# Substitutions in a nanobody against chloroplast IF-1

The target is chloroplastic translation initiation factor IF-1 from Ulvophyceae: MKKKNNVNGIQLPGIIEECLSNGMFRVTFENGFKALVHISGKIRRYSIRILLEDNVIVELSPYDLSRGRILYRINKKL

The starting nanobody, numbered sequentially along its chain: EVQLVESGGGLVQPGRSLTLSCAASGFTSNKGFKGWYRQAPGKQRELVAAIINGATNYADSVKGRFTISRDNAKNSIYLQMNSLRPEDTALYYCARTLEVAPGEGVMVWGQGTQVTVSS

A model of the two together, with the target as the first chain:
Amino acid sequence: MKKKNNVNGIQLPGIIEECLSNGMFRVTFENGFKALVHISGKIRRYSIRILLEDNVIVELSPYDLSRGRILYRINKKL
Amino acid sequence: EVQLVESGGGLVQPGRSLTLSCAASGFTSNKGFKGWYRQAPGKQRELVAAIINGATNYADSVKGRFTISRDNAKNSIYLQMNSLRPEDTALYYCARTLEVAPGEGVMVWGQGTQVTVSS
């Protein structure tokens, strides 16, 4: 039950590798690890489009590090 | 106006240590991603070390040698680099995320500090 001791999710930058159905995405992180993520309520509420090759910040589940949610999209321009 | 300023780079011999510093100004929150990246000549920029909600993550090539830390009172993050190798030669960048609108963020970058490891 080691994952129960990490109540805060891990936030990592990643890149959208695959757009799946129903607001689901596959994200690749720098170390090659991949996770299946869904959009957060904020992304849905503000109608932020998530596209292939977008940079995103993902919060990984402390209970299953292969799953998480997209917190926000990282824009290339300042 | 948000800004990141790196310092601490230099020319060092293999096996030596350096501490890089990154001072942040204009940020209204200490939450979010904070990390160090590097870019060697002819290579793409790579993440070296990150600190997120107190947890740290390192590239495999630097694990056990580099340590990221933070001082929230000084609004700064640091990279302690021990047992430096010639392959660590690169321009080192500090980076932090800033959410600029609901669901939208930017990666804020410093100007970079050069680290050269050569005998």
């Amino acid at each position: 039950m080691k994952k129960k001791n990490n109540v805060n999710g891990i936030q990592l930058p990643g890149i959208i590798e695959e757009c799946l159905s129903n607001g689901m995405f596959r994200v690749t992180f720098e170390n090659g690890f991949k996770a299946l993520v869904h959009i957060s309520g904020k992304i849905r509420r503000y109608s932020i489009r998530i596209l292939l090759e977008d940079n995103v910040i993902v919060e990984l589940s402390p209970y299953d590090l292969s799953r998480g949610r997209i917190l926000y999209r990282i824009n290339k321009k300042l | 106006e948000v800004q990141l300023v790196e310092s601490g780079g230099g020319l060092v011999q293999p096996g030596r240590s350096l501490t890089l510093s990154c001072a942040a100004s204009g940020f209204t929150s200490n939450k979010g991603f904070k990390g160090w990246y590097r870019q060697a000549p002819g290579k793409q920029r790579e993440l070296v070390a990150a600190i997120i909600n107190g947890a740290t993550n390192y590239a495999d090539s630097v694990k056990g040698r580099f340590t990221i830390s933070r001082d929230n009172a000084k609004n700064s993050i640091y990279l302690q680099m021990n047992s430096l190798r010639p392959e660590d030669t690169a321009l080192y960048y500090c980076a932090r995320t800033l959410e600029v609108a609901p669901g939208e963020g930017v990666m804020v970058w410093g100007q970079g500090t050069q680290v050269t490891v050569s005998s």

Every structure and binding outcome here is a computed prediction, not a measurement.

## Trial 1: E99D and E104N

Problem: Are E99D and E104N, both in CDR3, bad news for binding?

Solution: Yes, predicted binding suffers, and the start remains the reference, the best design so far. Binder Glu99 and Glu104 form salt bridges with target Lys42 and Arg73, respectively. The variant cannot be placed reliably, so its contacts offer no explanation.

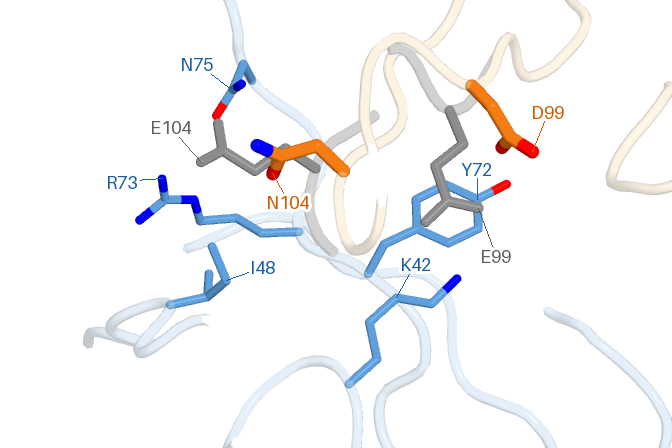
E99D and E104N, overlaid on the reference pose, with old side chains gray, new ones orange, and target residues including Lys42 and Arg73 blue. Dashes in these pictures mark polar contacts in a single prediction; the description keeps to bonds found in a majority of the models.

## Trial 2: I52N

Problem: True or false: I52N in CDR2 would favor binding.

Solution: True, by a large predicted margin, and this becomes the reference. Ile52 lies against target Gln11 and Leu12; Asn52 meets Ile10 and Gln11 and hydrogen-bonds to the Gly9 backbone. Binder Phe33 gains a backbone hydrogen bond to target Gln11. A small amide probably suits this loop's exposed backbone better than a hydrocarbon does.

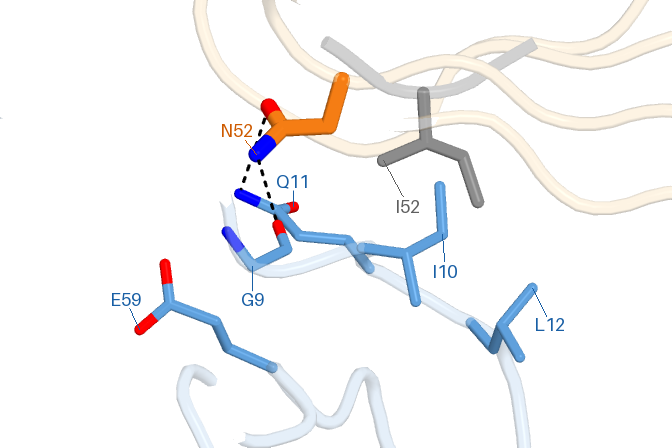
I52N beside target Gly9, Ile10, Gln11 and Leu12.

## Trial 3: E99Q

Problem: Does E99Q make the binder less effective?

Solution: No, it is predicted to be about equally effective, and the reference stands. Gln99 gives up the salt bridge and only grazes target Lys42 and Tyr72, suggesting that this charge pair contributes little.

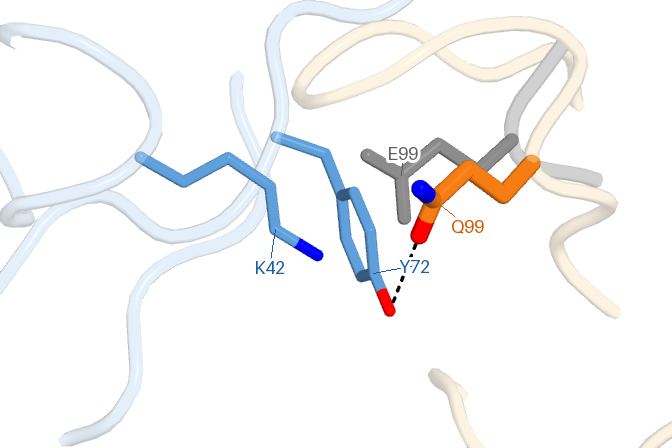
E99Q near target Lys42 and Tyr72.

## Trial 4: A50R

Problem: Weaker or stronger: the binder with A50R in CDR2?

Solution: Far weaker, as modelled. Ala50 scarcely reaches the target. Arg50 rests on target Leu12, but binder Asn52 loses its bond to target Gly9. The bulk probably displaces neighboring contacts.

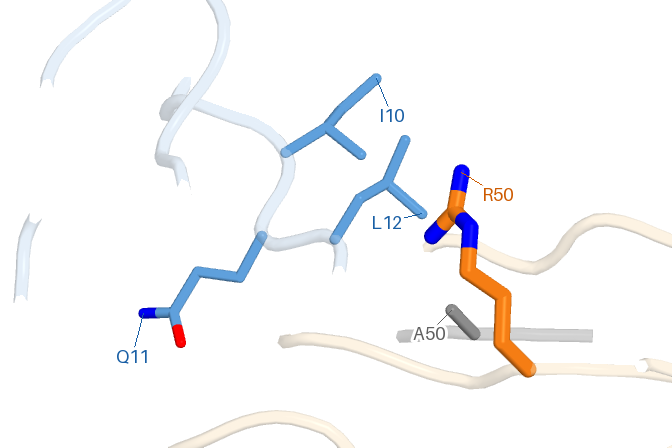
A50R facing target Ile10, Gln11 and Leu12.

## Trial 5: G103I and G105P

Problem: Is G103I with G105P, in CDR3, an upgrade or a downgrade?

Solution: A large predicted downgrade. Both glycines pair with the target's backbone. Ile103 keeps its bond and adds packing around target Tyr46, but Pro105, lacking an amide hydrogen, loses the bond to Arg73. Binder Phe33 and Thr97 also lose hydrogen bonds. Either crowding or broken pairing could be responsible.

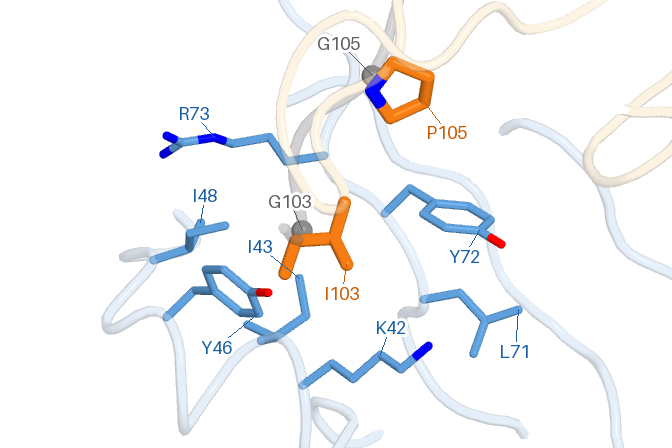
G103I and G105P among target Tyr46, Ile48, Tyr72 and Arg73.

## Trial 6: N57Y and G105A

Problem: Do N57Y in CDR2 and G105A spell trouble for binding?

Solution: No, predicted binding rises, and both enter the reference. Binder Tyr57 covers target Ile10 and Leu12, as Asn57 does. Ala105 adds contact with target Tyr72 and keeps the backbone bonds to Arg73 and Asn75, although binder Thr97 leaves Tyr72. Extra nonpolar surface may help at either site.

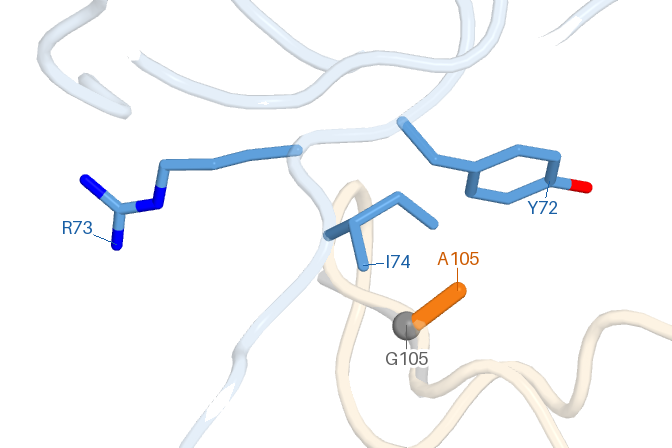
G105A beside target Tyr72, Arg73 and Ile74.

## Trial 7: N53D and E99P

Problem: True or false: N53D in CDR2 with E99P would favor binding.

Solution: False; predicted binding is about the same, and neither is kept. Either residue at 53 only brushes target Asn8. Pro99 retains contact with target Tyr72 without bridging to Lys42, so that bridge again looks dispensable.

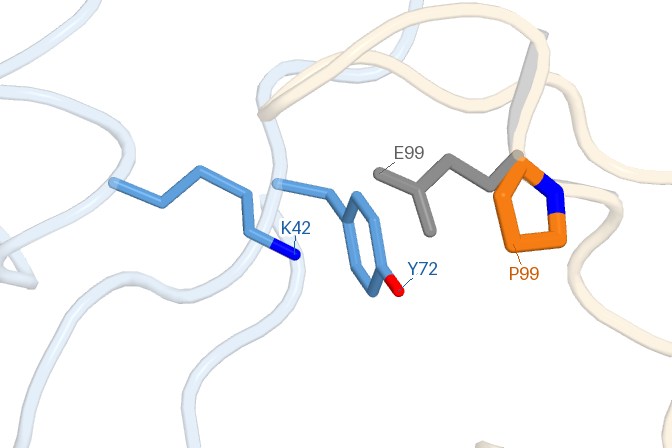
E99P near target Lys42 and Tyr72.

## Trial 8: F33I

Problem: Does F33I in CDR1 make the binder less effective?

Solution: Yes, it is predicted to be less effective. Phe33 spans target Gln11, Pro13 and Ile57. Ile33 touches only Gln11 and loses the backbone hydrogen bond, apparently lacking the ring's reach across these strands.

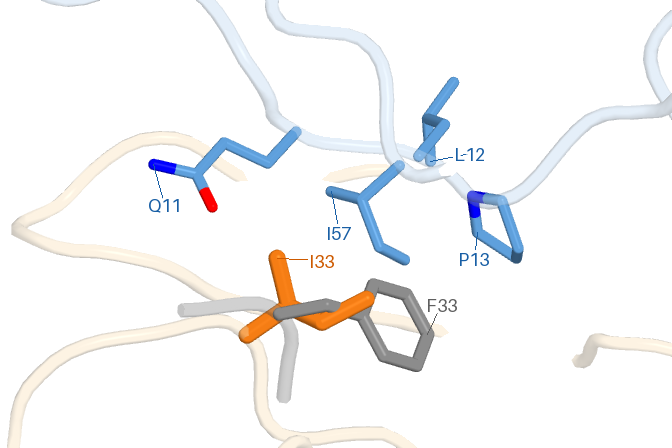
F33I facing target Gln11, Pro13 and Ile57.

## Trial 9: E104F

Problem: Weaker or stronger: the binder with E104F?

Solution: Neither, in the prediction, so Glu104 stays. Phe104 exchanges the salt bridge to target Arg73 for packing against Ile48 and Arg73, plausibly an even trade.

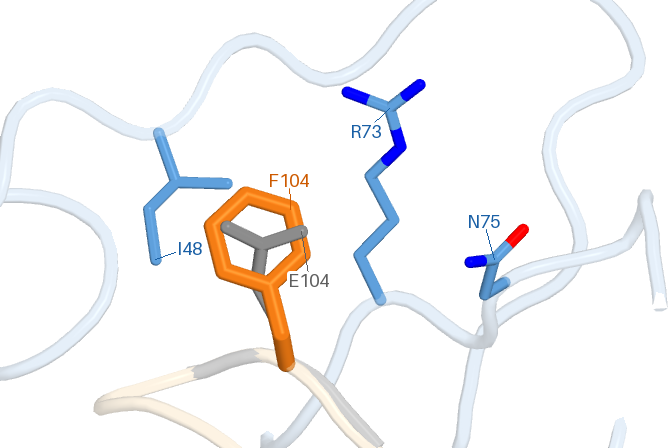
E104F beside target Ile48 and Arg73.

## Trial 10: A50L and V106M

Problem: Is A50L with the CDR3 substitution V106M an upgrade or a downgrade?

Solution: A predicted downgrade. Leu50 reaches target Ile10 and Leu12, but binder Phe33 loses its backbone bond. Met106 gives up valine's packing against target Asn75 and Leu78. Either change could carry the cost.

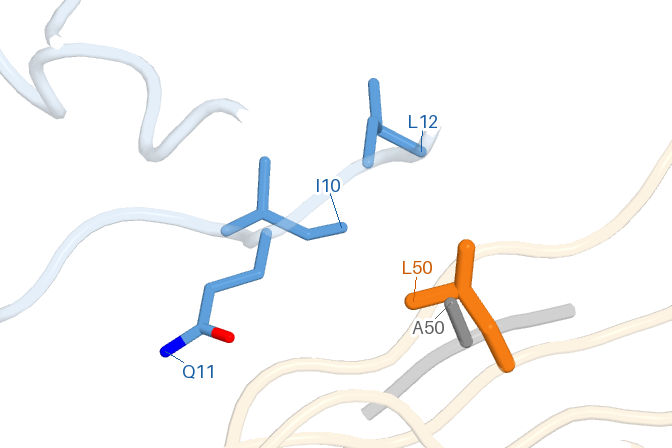
A50L facing target Ile10, Gln11 and Leu12.

## Trial 11: A50M and A55L

Problem: Are A50M and A55L, both in CDR2, bad news?

Solution: Yes, predicted binding suffers greatly. Both new side chains touch target Ile10, and Met50 also meets Leu12, yet binder Phe33 and Asn52 lose their hydrogen bonds. Enlarging position 50 again seems to disturb the fit, though Leu55 may contribute.

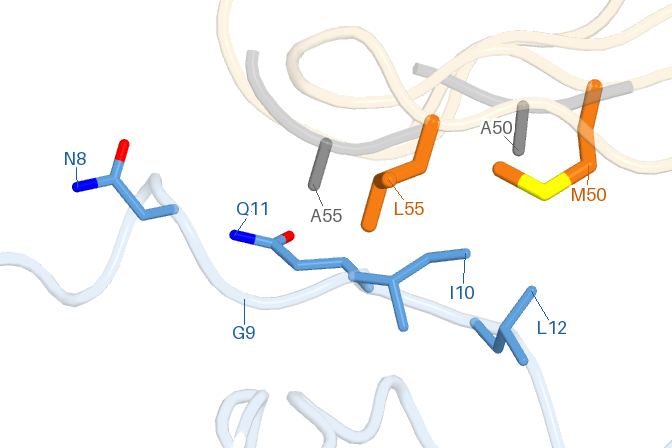
A50M and A55L along target Asn8 through Leu12.

## Trial 12: F33I and V106M

Problem: True or false: combining F33I with V106M would favor binding.

Solution: False; it is predicted to disfavor binding. Ile33 again loses target Pro13 and Ile57, while Met106 only skims Lys77. Since F33I is unfavorable alone, the effect of V106M remains unclear.

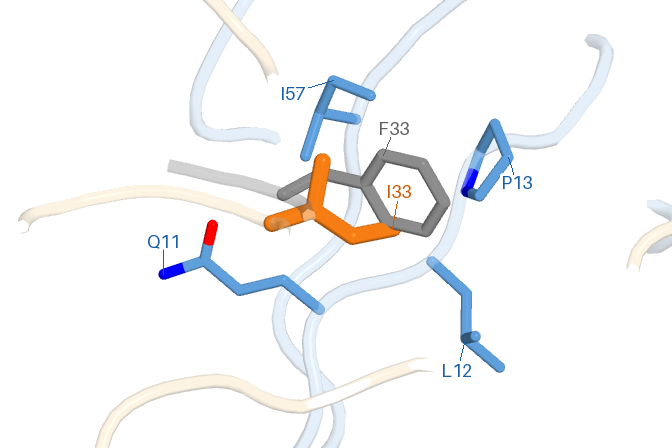
F33I near target Gln11, Pro13 and Ile57.

## Trial 13: N53L and T97Y

Problem: Do N53L and the CDR3 substitution T97Y make the binder less effective?

Solution: No, it is about equally effective as modelled, and the reference stands. Leu53 settles against target Asn8. Tyr97 keeps threonine's contact with target Ile57, adds Tyr72 and hydrogen-bonds to Gln11. The contacts do not explain why these additions bring no gain.

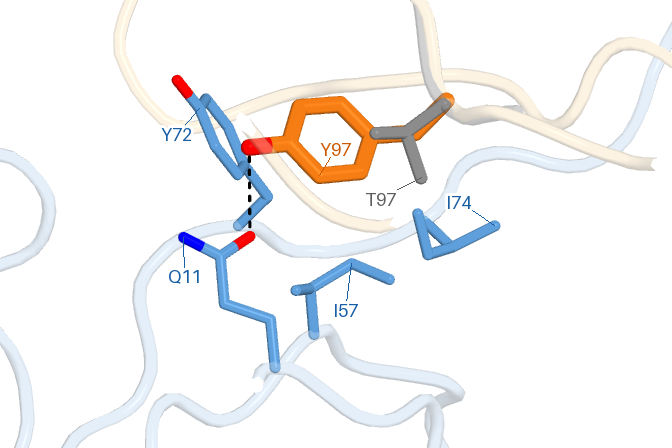
T97Y among target Gln11, Ile57 and Tyr72.

## Trial 14: V100I and A105V

Problem: Weaker or stronger: the binder with V100I and A105V in CDR3?

Solution: Stronger, by prediction, and both join the reference. Val105 extends alanine's packing from target Tyr72 to Ile74 while keeping both backbone bonds. Position 100 goes from no steady contact to grazing target Asn75. Valine suits strand pairing and seems the likelier contributor, but neither substitution is tested alone.

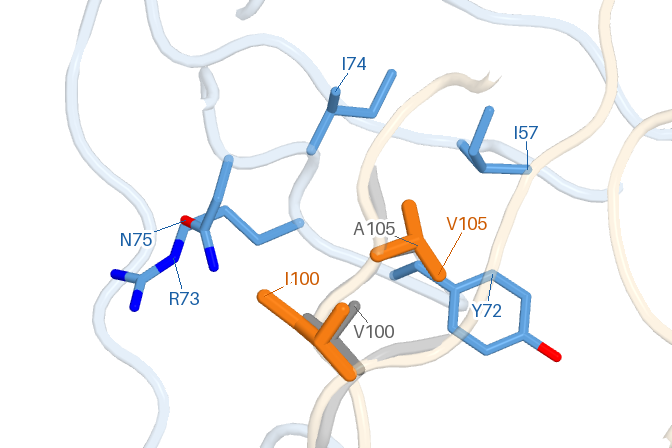
V100I and A105V with target Tyr72, Arg73, Ile74 and Asn75.

## Trial 15: E104Y

Problem: Is E104Y an upgrade or a downgrade?

Solution: Neither; it is a predicted sideways move and is not kept. Like phenylalanine, Tyr104 lies against target Ile48 and Arg73, perhaps offsetting the lost salt bridge.

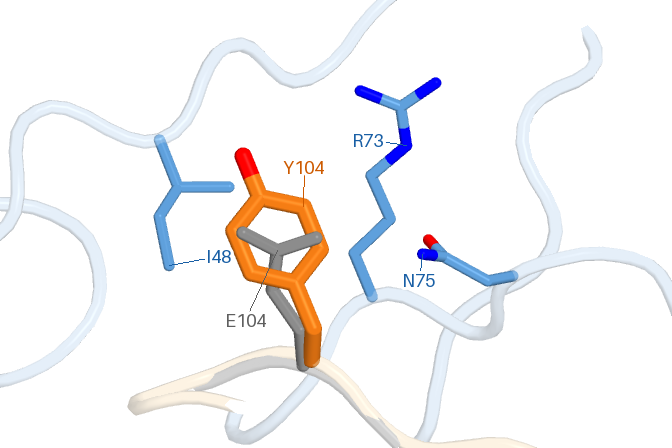
E104Y beside target Ile48 and Arg73.

## Trial 16: N52I

Problem: Is the reversion N52I bad news for binding?

Solution: Yes, predicted binding falls sharply. Ile52 keeps contact with target Gln11 but loses Ile10 and the Gly9 bond, and binder Phe33 loses its backbone bond too. This mirrors trial 2 and suggests that Asn52 helps seat both CDR1 and CDR2.

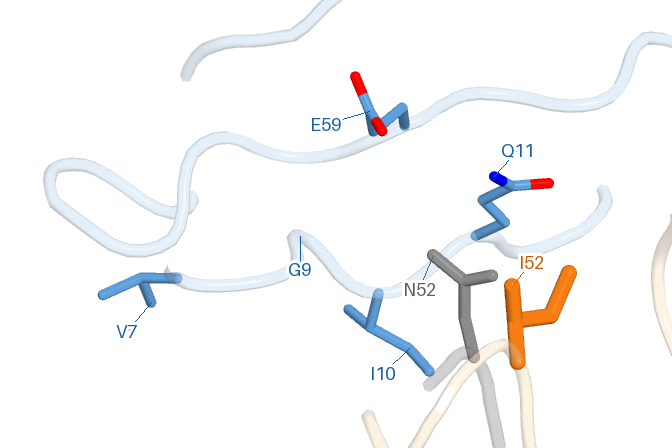
N52I beside target Gly9, Ile10 and Gln11.

## Trial 17: N52F and G103P

Problem: True or false: N52F with G103P would favor binding.

Solution: False; predicted binding is far weaker. The Phe52 ring cannot supply the hydrogen bond to target Gly9. Pro103 keeps the backbone bond to target Arg73 and adds packing around Tyr46. Losing Asn52 could suffice to explain the drop, leaving proline's share unknown.

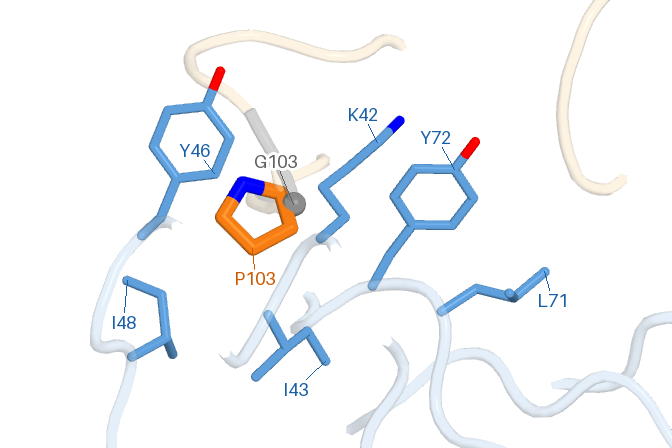
G103P among target Lys42, Ile43, Tyr46, Ile48 and Tyr72.

## What this target wants

The best design carries I52N, N57Y, V100I and G105V and is predicted to bind far better than the start: EVQLVESGGGLVQPGRSLTLSCAASGFTSNKGFKGWYRQAPGKQRELVAAINNGATYYADSVKGRFTISRDNAKNSIYLQMNSLRPEDTALYYCARTLEIAPGEVVMVWGQGTQVTVSS

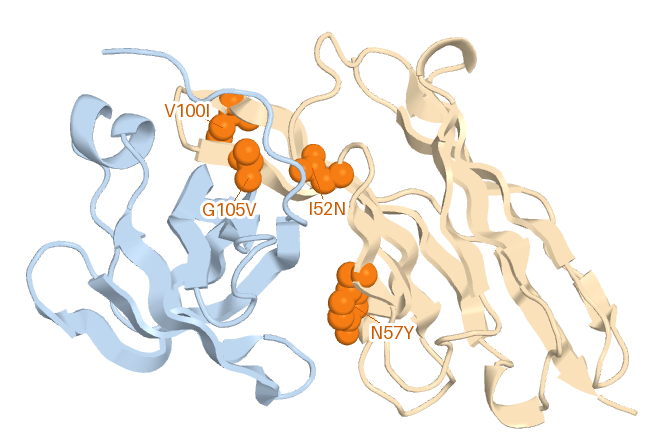
The final complex, with the target pale blue, the binder pale orange and side chains that differ from the start as orange spheres.

The predictions favor a binder that holds two stretches of the target. Along target Gly9 to Pro13, they favor a small hydrogen-bonding amide at binder position 52, an aromatic ring at 33 and a small residue at 50. Along target Tyr72 to Asn75, they favor backbone pairing through binder Gly103 and a compact hydrophobic residue such as valine at 105. Binder Tyr57 and Ile100 each accompany a change at 105, so credit for those gains cannot be divided.

The salt bridges from binder positions 99 and 104 each appear replaceable, although E99D with E104N fares worse. The predictions argue against hydrophobic residues at 52, isoleucine at 33, bulk at 50, and Ile103 combined with Pro105. Added packing tends to be favored only when the hydrogen bonds involving backbone survive.